Client: This site poses an awkward chemical problem. Several arginines crowd around a short glycine-containing loop, so the surface is strongly positive, yet right beside them lies a helix face with small, polar and greasy side chains. How does one small protein satisfy both? The target is a bacterial N-acetyltransferase, or possibly one domain of it, and the binder is a 75-residue minibinder made of helices.
Target sequence: MPNLTIRPANLADAAVIAEYNRRLAWESEHVRLDEAVLLAGVTAGLEDPHKGFYTVAERGGEVVGQTLVTFEWSDWRNGWFWWIQSVYVREDARRGGVFRALYQHVQERATADPTVIGLRLYVEADNARAKQTYRSLGMTDTSYGLLEIYPLPGRAKHLGGLD
Starting binder sequence: GEEALRELFFMLLAKLDLAPSDDEEDLVEAMQEVLRDQGMGWISDEVLRQVLEDFEDPSLSDEQMWKRFFARVNQ

Here is the predicted structure of the unmutated complex.
Amino acid sequence: MPNLTIRPANLADAAVIAEYNRRLAWESEHVRLDEAVLLAGVTAGLEDPHKGFYTVAERGGEVVGQTLVTFEWSDWRNGWFWWIQSVYVREDARRGGVFRALYQHVQERATADPTVIGLRLYVEADNARAKQTYRSLGMTDTSYGLLEIYPLPGRAKHLGGLD
Amino acid sequence: GEEALRELFFMLLAKLDLAPSDDEEDLVEAMQEVLRDQGMGWISDEVLRQVLEDFEDPSLSDEQMWKRFFARVNQ
Repeated sequence: MPNLTIRPANLADAAVIAEYNRRLAWESEHVRLDEAVLLAGVTAGLEDPHKGFYTVAERGGEVVGQTLVTFEWSDWRNGWFWWIQSVYVREDARRGGVFRALYQHVQERATADPTVIGLRLYVEADNARAKQTYRSLGMTDTSYGLLEIYPLPGRAKHLGGLD
Repeated sequence: GEEALRELFFMLLAKLDLAPSDDEEDLVEAMQEVLRDQGMGWISDEVLRQVLEDFEDPSLSDEQMWKRFFARVNQ
């Protein structure tokens, strides 16, 4: 097997990151993303480090997985939460530790940065597999639920699927 | 009961998701460890090898894999 490399994403990765997010949305939530909005959003995220950062897993010259980290400032804790978003590993690469390597890389970066106080992610209530995976990595449930207004009145809805 | 088996099944999938090896015997051993920790060592290696086969089948949803596991354990 070619060696697995975990590296920061760059603009050349925008298309493959967008494609994997399109697959993720369909596979996990049966949502069809607007492809033009998605590519623009990925590109904007790659170009602006204040939005977050993408990490890719590369094997044999191909990107086989990716994830996004976004940031939440906690004034109570005088530090940053990093939110692990959009983890996706290509179907034919789901054996052999790609997901673990992506997660480990993010965790190591977070640990090395003293301004980062914790890691968070969303997991759907019914996704027992993802819950077990993240729990075995040391994550725990919080007492918080998630509430939203989306879209704001008068704003365009950019995601496909059910209204 | 069924709830305990369901939790066990998703613990097995999580173990496979995190395994550093892609060798079948290592993966079966990793699942056997979960079974021993949960007091379910009576579940056969044949069932575990079927879990691994289903894990690698892209046509199966997590819920479909669960139902296949449950059926096999109760036969």

Consultant: Nothing here is measured: the complexes are model-generated, and the effects on binding are predictions scored from those modelled interfaces. In the starting model, the binder's helix 1 lies along the target's helix from Ala128 to Leu137, with Phe10, Met11, Leu13, Ala14 and Leu18 facing it. The loop after helix 1 meets the target's Arg95 and Gly97. Helices 3 and 4 bring further side chains to Arg95 and Arg129. This design is the current lead until something is predicted to beat it.

Client: Start with Glu7Thr/Leu18Ala, both on helix 1. Is this candidate a weaker or stronger partner for the target?

Consultant: Weaker, it appears, by a plain margin in the predictions. In the lead, Leu18 packs against the target's Phe99, Thr133 and Leu137, and its backbone hydrogen-bonds to Arg100. Glu7 only grazes Gln132. The variant gives no trustworthy modelled pose, so its new contacts can't be read. Alanine is probably too small to replace leucine's greasy contact, but the two mutations came together. The starting design stays in the lead.

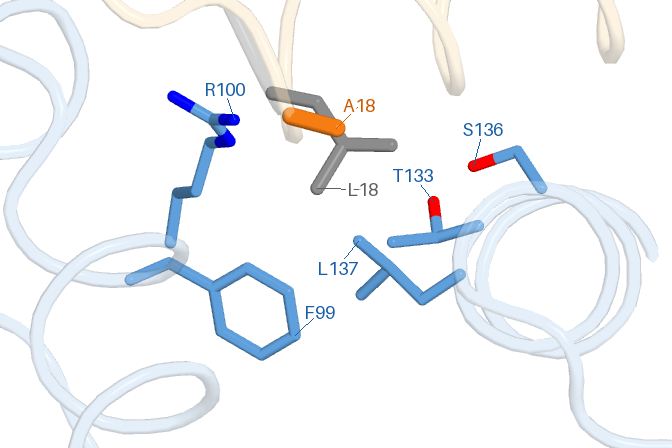
Close-up of Leu18Ala, with the old side chain in gray, the new one in orange and the target's Phe99, Arg100, Thr133, Ser136 and Leu137 in blue. These views use one predicted model apiece and draw its polar contacts as dashes; a bond that most other predictions lack is treated as absent in the text.

Client: Next is Pro20Glu, in the loop after helix 1. Does it undermine what the current lead already does well?

Consultant: No, it keeps pace; the predicted binding is about the same. Pro20 merely brushes the target's Gly96 and Arg100, whereas Glu20 packs on Arg100, though without a salt bridge in the model. Elsewhere, the binder's Phe10 gains packing on Gln132 and Phe55 gains packing on Arg95. Against that, Asp22 and Leu27 lose their packing on Arg95, and Pro58 loses Glu91. The gains and losses may simply cancel. The lead is unchanged.

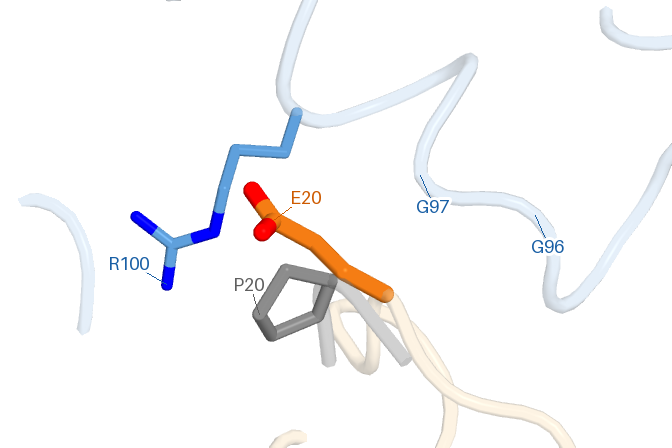
Close-up of Pro20Glu, with the target's Gly96, Gly97 and Arg100.

Client: Now a triple: Leu13Glu on helix 1 with Asp62Tyr and Met65Gln on helix 4. Rate it: helps, hurts or neutral?

Consultant: Hurts, and the predicted loss is large. All three positions sit near the target's Arg129. Leu13 packs on it, Asp62 packs on it and forms a salt bridge, and Met65 just touches it. With the mutations, the model settles on no dependable pose, so there are no new contacts to interpret. One likely factor is that tyrosine lacks the negative charge Asp62 offers to arginine, but the blame can't be divided among the three. The lead stands.

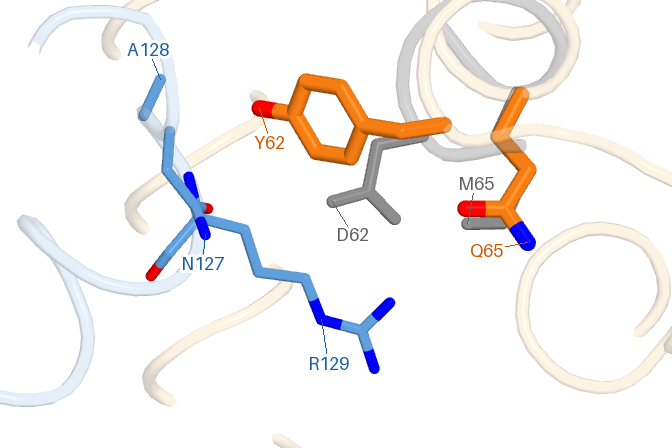
Close-up of Asp62Tyr and Met65Gln, with the variant laid onto the earlier design's pose and the target's Asn127, Ala128 and Arg129 drawn.

Client: Back to helix 1 with Glu7Tyr/Met11Gln/Ala14Thr. Weaker or stronger?

Consultant: Much weaker, according to the predictions. In the lead, Met11 packs on the target's Gln132, Ala14 packs on Gln132 and Thr133, and Glu7 has only a marginal contact with Gln132. The altered complex can't be modelled with confidence, so what the new side chains do is unknown. Swapping methionine for polar glutamine may cost greasy contact, but no single mutation can be held responsible. The starting design remains the lead.

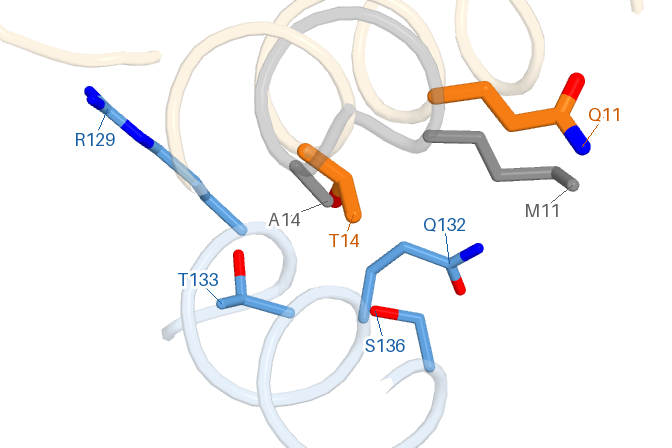
Close-up of Ala14Thr and Met11Gln, with the target's Arg129, Gln132, Thr133 and Ser136.

Client: What about Ala19Pro/Ser21Thr in the loop, joined by Phe55Arg on helix 3? Does that undermine the current lead?

Consultant: Yes, it undermines it severely, as far as the models can tell. Ala19 shares a backbone-to-backbone hydrogen bond with the target's Gly97, Ser21 lies lightly against Gly96, and Phe55 packs on Arg129. None of these can be traced in the variant, whose pose is unreliable. A plausible contributor is Arg55, which would bring positive charge to an already positive surface. The loop changes could matter just as much, and the lead is kept.

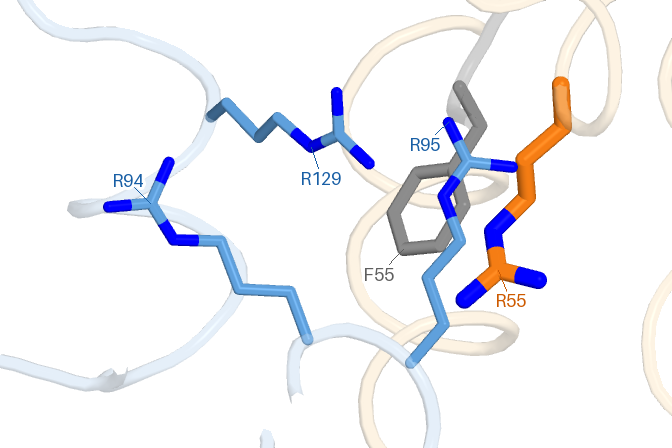
Close-up of Phe55Arg, with the target's Arg94, Arg95 and Arg129.

Client: Take position 55 alone, then, with Phe55Asp. Helps, hurts or neutral?

Consultant: Helps, with a large predicted gain. Phe55 packs on the target's Arg129, while Asp55 forms salt bridges with both Arg95 and Arg129. Phe10 also picks up packing on Gln132, and the backbone of Leu52 hydrogen-bonds to Arg95. There are costs: Asp22 loses a backbone hydrogen bond to Arg95, Glu56 its packing on Arg95, and Pro58 its contact with Glu91. The natural inference is that a negative charge between two arginines outweighs those losses. As this is a single mutation, the gain belongs to it. Phe55Asp is carried forward in the new current lead.

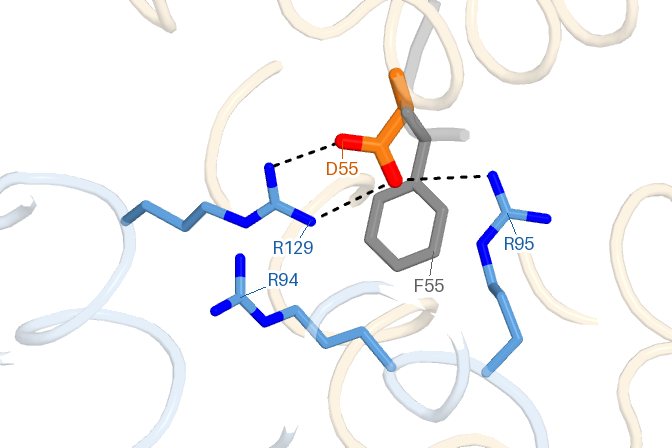
Close-up of Phe55Asp, with the target's Arg94, Arg95 and Arg129.

Client: On that lead, try Asp17Thr on helix 1 with Met65Arg on helix 4. Is the pair a weaker or stronger partner?

Consultant: Stronger, it appears, by a plain predicted margin. Asp17 makes a salt bridge with the target's Arg129 and a hydrogen bond to Thr133. Thr17 gives up the salt bridge but hydrogen-bonds to Arg129 and packs on Phe99 and Thr133. Nearby, Leu18 adds packing on Arg100, and Ala19 adds packing on Arg95 and a backbone-to-backbone hydrogen bond with Gly96. This extra contact may repay the lost charge pair. Arg65 is harder to explain, since it sits near Arg129 with the same charge. The pair can't be separated, so both mutations go into the new lead.

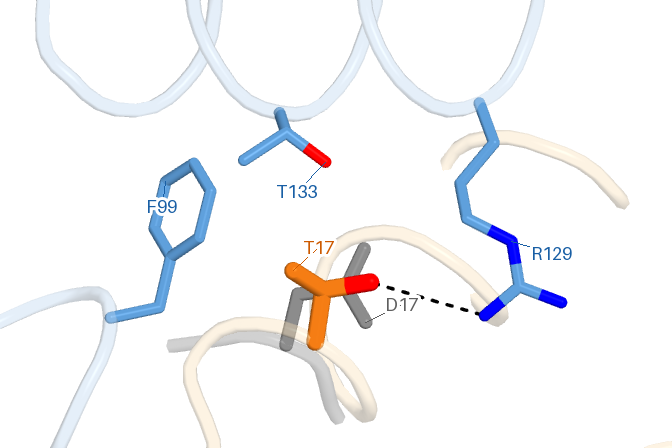
Close-up of Asp17Thr, with the target's Phe99, Arg129 and Thr133.

Client: Val34Ile, on helix 2. Does it undermine the current lead?

Consultant: No, it keeps pace, with predicted binding about the same. Neither Val34 nor Ile34 has a lasting contact with the target in the models. The two side chains are also alike, both greasy and differing little in size, so a small effect is unsurprising. The mutation is not carried forward.

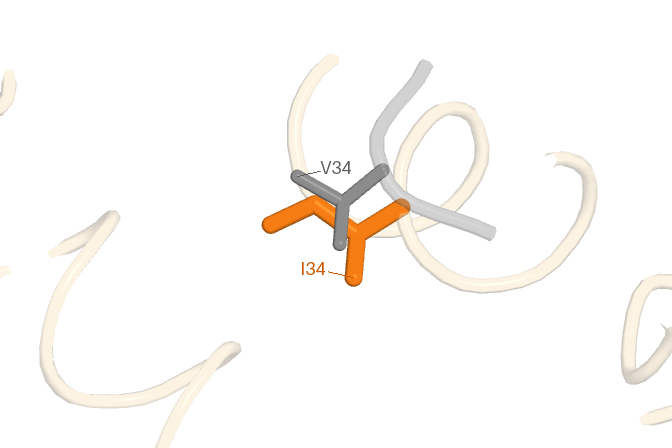
Close-up of Val34Ile, where no target residue is close enough to be drawn.

Client: Position 55 again: Asp55Glu keeps the charge but lengthens the side chain. How do you rate it?

Consultant: Hurts, by a plain predicted margin. Asp55 bridges the target's Arg95 and Arg129, but Glu55 keeps only the bridge to Arg129. The neighbouring loop also loosens its hold on Arg95: Ala19 loses packing and Asp22 a backbone-to-backbone hydrogen bond. Leu18 gains a backbone hydrogen bond to Arg100, which evidently doesn't compensate in the prediction. Because the charge is unchanged, side-chain length is the likely culprit. Asp55 stays.

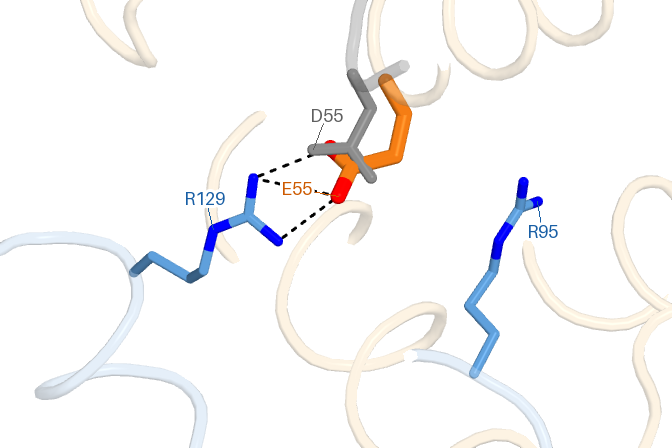
Close-up of Asp55Glu, with the target's Arg95 and Arg129.

Client: Consider Leu13Glu/Leu18Ile on helix 1. Weaker or stronger?

Consultant: Much weaker, the predictions suggest, even though a salt bridge is gained. Leu13 packs on the target's Arg129, and Glu13 does the same while also pairing with its charge. Ile18 keeps Phe99 and Leu137 but drops leucine's packing on Arg100 and Thr133. Asp62 gains packing on Arg129, while Ala19 loses packing on Arg95 and Asp22 loses its salt bridge there. Perhaps the new charge pair can't repay the lost contacts, though the two mutations can't be told apart. The lead is unchanged.

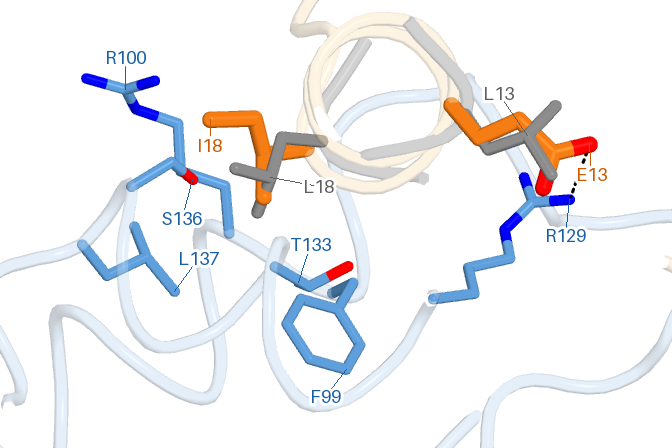
Close-up of Leu18Ile and Leu13Glu, with the target's Phe99, Arg100, Arg129, Thr133, Ser136 and Leu137.

Client: And Leu13Ala/Ala14Val, which makes one side chain smaller and its neighbour larger? Does it undermine the lead?

Consultant: Yes, and the predicted damage is large. Locally, little seems wrong: Ala13 still packs on the target's Arg129 and adds a backbone hydrogen bond to it, while Val14 keeps Ala14's contacts with Gln132 and Thr133. The losses lie elsewhere. Met11 no longer packs on Gln132, Ala19 loses its backbone-to-backbone hydrogen bond with Gly96, and Asp22 loses its salt bridge with Arg95. Asp62 does gain packing on Arg129. The changed bulk may shift how the binder sits, but which mutation matters more is unclear. Neither is adopted.

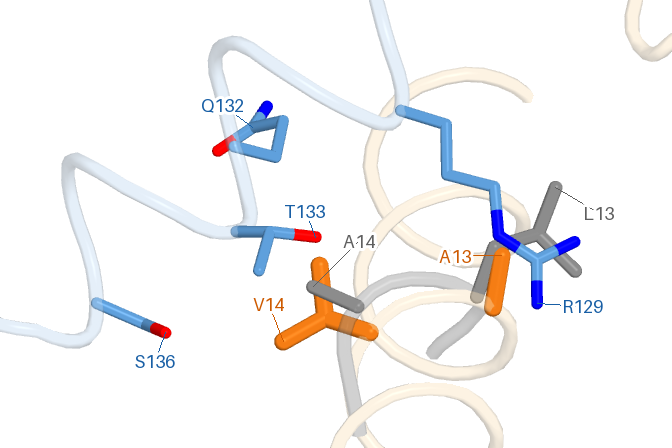
Close-up of Ala14Val and Leu13Ala, with the target's Arg129, Gln132, Thr133 and Ser136.

Client: Leu13Tyr/Leu18Gln, on the same helix: helps, hurts or neutral?

Consultant: Hurts, with a large predicted loss. The lead has Leu13 against the target's Arg129 and Leu18 against Phe99, Arg100, Thr133 and Leu137. The model of the variant is too uncertain to show what replaces them. Polar glutamine is a doubtful match for greasy neighbours such as Phe99 and Leu137, but Tyr13 may share the blame. The lead holds.

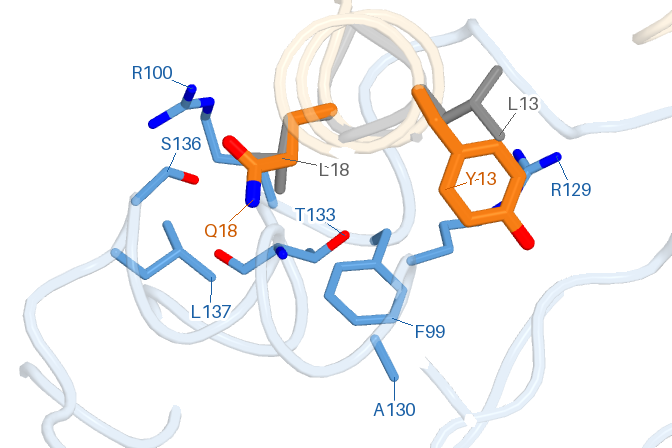
Close-up of Leu18Gln and Leu13Tyr, with the variant laid onto the earlier design's pose and the target's Phe99, Arg100, Arg129, Ala130, Thr133, Ser136 and Leu137 drawn.

Client: With arginines all around, consider Phe10Asp near the start of helix 1. Weaker or stronger?

Consultant: Weaker, it appears, by a plain predicted margin. Phe10 packs on the target's Ala128, Arg129 and Gln132. Asp10 retains Ala128 and Gln132 but loses Arg129, and no salt bridge appears in its place. The likely reason is that the small acid gives up phenylalanine's broad aromatic surface without finding a charge partner. Phe10 stays.

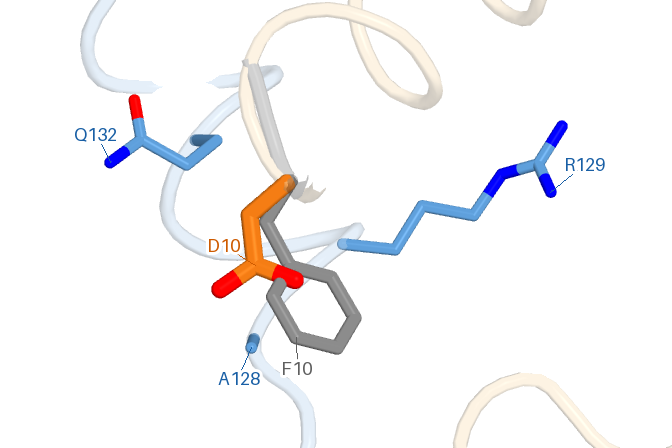
Close-up of Phe10Asp, with the target's Ala128, Arg129 and Gln132.

Client: Glu7Thr has appeared once in company. Does it undermine the lead when made alone?

Consultant: No, it keeps pace, with about the same predicted binding. Glu7 and Thr7 each make only slight contact with the target's Gln132, so there is little to lose. This suggests that Leu18Ala did most of the harm in the earlier pair, although that pair was built on a different lead. The mutation is not carried forward.

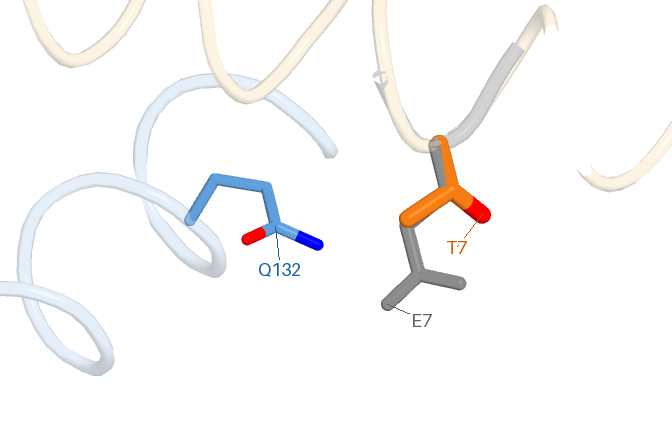
Close-up of Glu7Thr, with the target's Gln132.

Client: Leu27Tyr on helix 2 puts an aromatic ring in place of leucine. Your rating?

Consultant: Hurts, plainly, in the predictions. Both Leu27 and Tyr27 pack on the target's Arg95, so the direct contact survives. The loop fares worse: Ala19 loses packing on Arg95 and a backbone-to-backbone hydrogen bond with Gly96, and Asp22 loses one with Arg95. Leu18 gains a backbone hydrogen bond to Arg100. Tyrosine's larger size may be disturbing the loop's fit. Leu27 is retained.

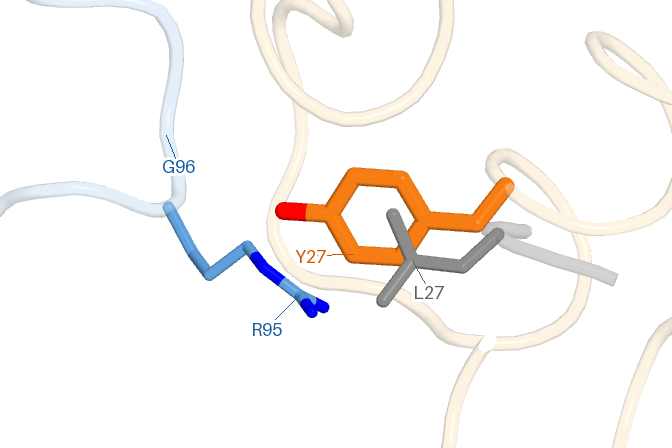
Close-up of Leu27Tyr, with the target's Arg95 and Gly96.

Client: Leu18Met/Asp22Glu makes two conservative swaps, one on helix 1 and one in the loop. Weaker or stronger?

Consultant: Weaker, it appears, by a plain predicted margin. Met18 packs on the same four target residues as Leu18: Phe99, Arg100, Thr133 and Leu137. The visible change is at position 22. Asp22 packs on Arg95, forms a salt bridge with it and shares a backbone-to-backbone hydrogen bond, but Glu22 only packs there. Ala19 also loses its packing on Arg95. The contacts therefore point towards the longer acid, without proving it, because the mutations came together. The lead remains as it was.

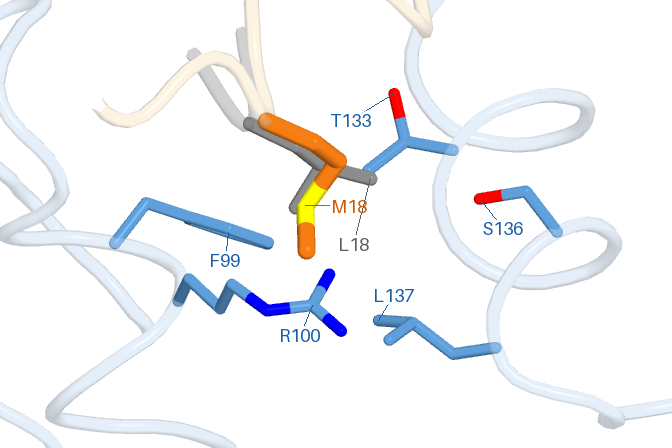
Close-up of Leu18Met, with the target's Phe99, Arg100, Thr133, Ser136 and Leu137.

Client: Now Pro20Asp in the loop with Leu52Ala/Glu56Ala on helix 3. Does this triple undermine the current lead?

Consultant: No, it builds on it, with a plain predicted gain. The contacts don't explain why. Asp20 grazes the target's Arg95, Gly96 and Gly97, just as Pro20 does. Ala52 keeps the backbone hydrogen bond to Arg95. Ala56 gives up Glu56's salt bridge and packing on Arg95, leaving a slight touch, and Asp22 loses a backbone-to-backbone hydrogen bond with the same arginine. No one mutation can be credited, so all three are carried into the new lead.

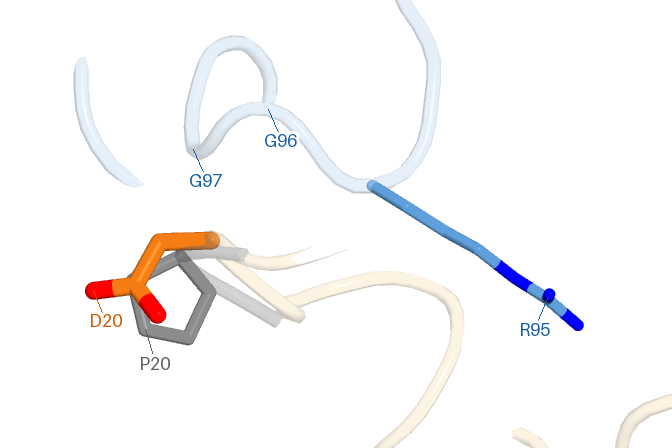
Close-up of Pro20Asp, with the target's Arg95, Gly96 and Gly97.

Client: And Ala14Gly, on helix 1: helps, hurts or neutral?

Consultant: Neutral; predicted binding is about the same. Ala14 packs on the target's Gln132 and Thr133, while Gly14 has only slight contact with Arg129 and Thr133. Thr17 gains packing on Thr133, which may make up for the loss. Ala14 is kept.

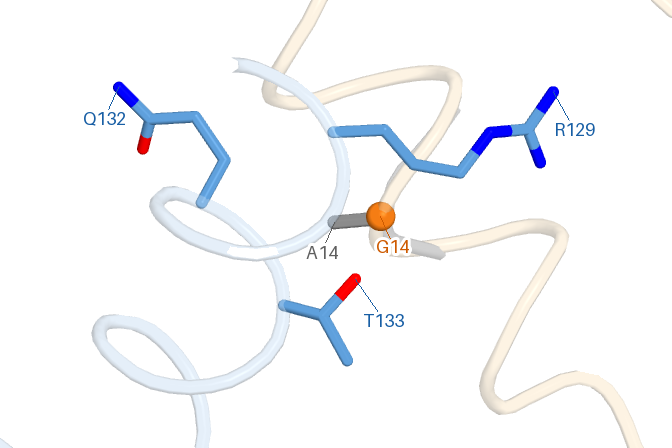
Close-up of Ala14Gly, with the target's Arg129, Gln132 and Thr133.

Client: So where does that leave us?

Consultant: The overall best is the lead that took in Pro20Asp/Leu52Ala/Glu56Ala. It also carries Phe55Asp and Asp17Thr/Met65Arg, and it is predicted to bind far better than the starting design. Whether it truly binds is unknown.
Final binder sequence: GEEALRELFFMLLAKLTLADSDDEEDLVEAMQEVLRDQGMGWISDEVLRQVAEDDADPSLSDEQRWKRFFARVNQ

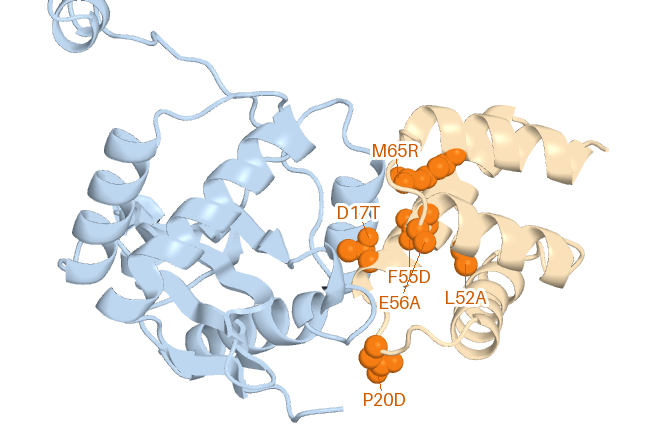
The whole final complex, with the target in pale blue, the binder in pale orange and the side chains that differ from the start as orange spheres.

Client: What, then, does this target want from a binder?

Consultant: The predictions favor a greasy helix 1 flanked by short, well-placed acids. Position 18 should stay leucine, facing the target's Phe99, Arg100, Thr133 and Leu137: alanine, isoleucine, glutamine and methionine all came in weaker candidates, though always with a companion mutation. Leu13 has a similar record, with glutamate, alanine and tyrosine each part of a far weaker combination. Phe10 earns its place more clearly, since aspartate alone costs predicted binding.

Acids are favored where they meet the arginines. Position 55 gives the clearest lesson: aspartate reaches both Arg95 and Arg129, and it is predicted to beat phenylalanine by a wide margin and the longer glutamate plainly. Arginine there appeared only in a failed triple, but adding positive charge to this surface looks unwise. Asp22 to Arg95 and Asp62 to Arg129 are worth keeping, with less certainty because their replacements were tested in combinations.

More charge is not automatically better, however. The best design does without the salt bridges of Asp17 and Glu56, although those changes came with others. In the loop, Ala19 offers backbone hydrogen bonds to Gly96 and Gly97, so proline there is a risk, if an unproven one. Leu27 is better left alone than enlarged to tyrosine. Position 14 tolerates glycine, while threonine and valine there appeared only in far weaker combinations. Positions 7 and 34 accept at least one modest swap each without predicted gain, so effort is better spent on the residues facing the arginines and the greasy patch.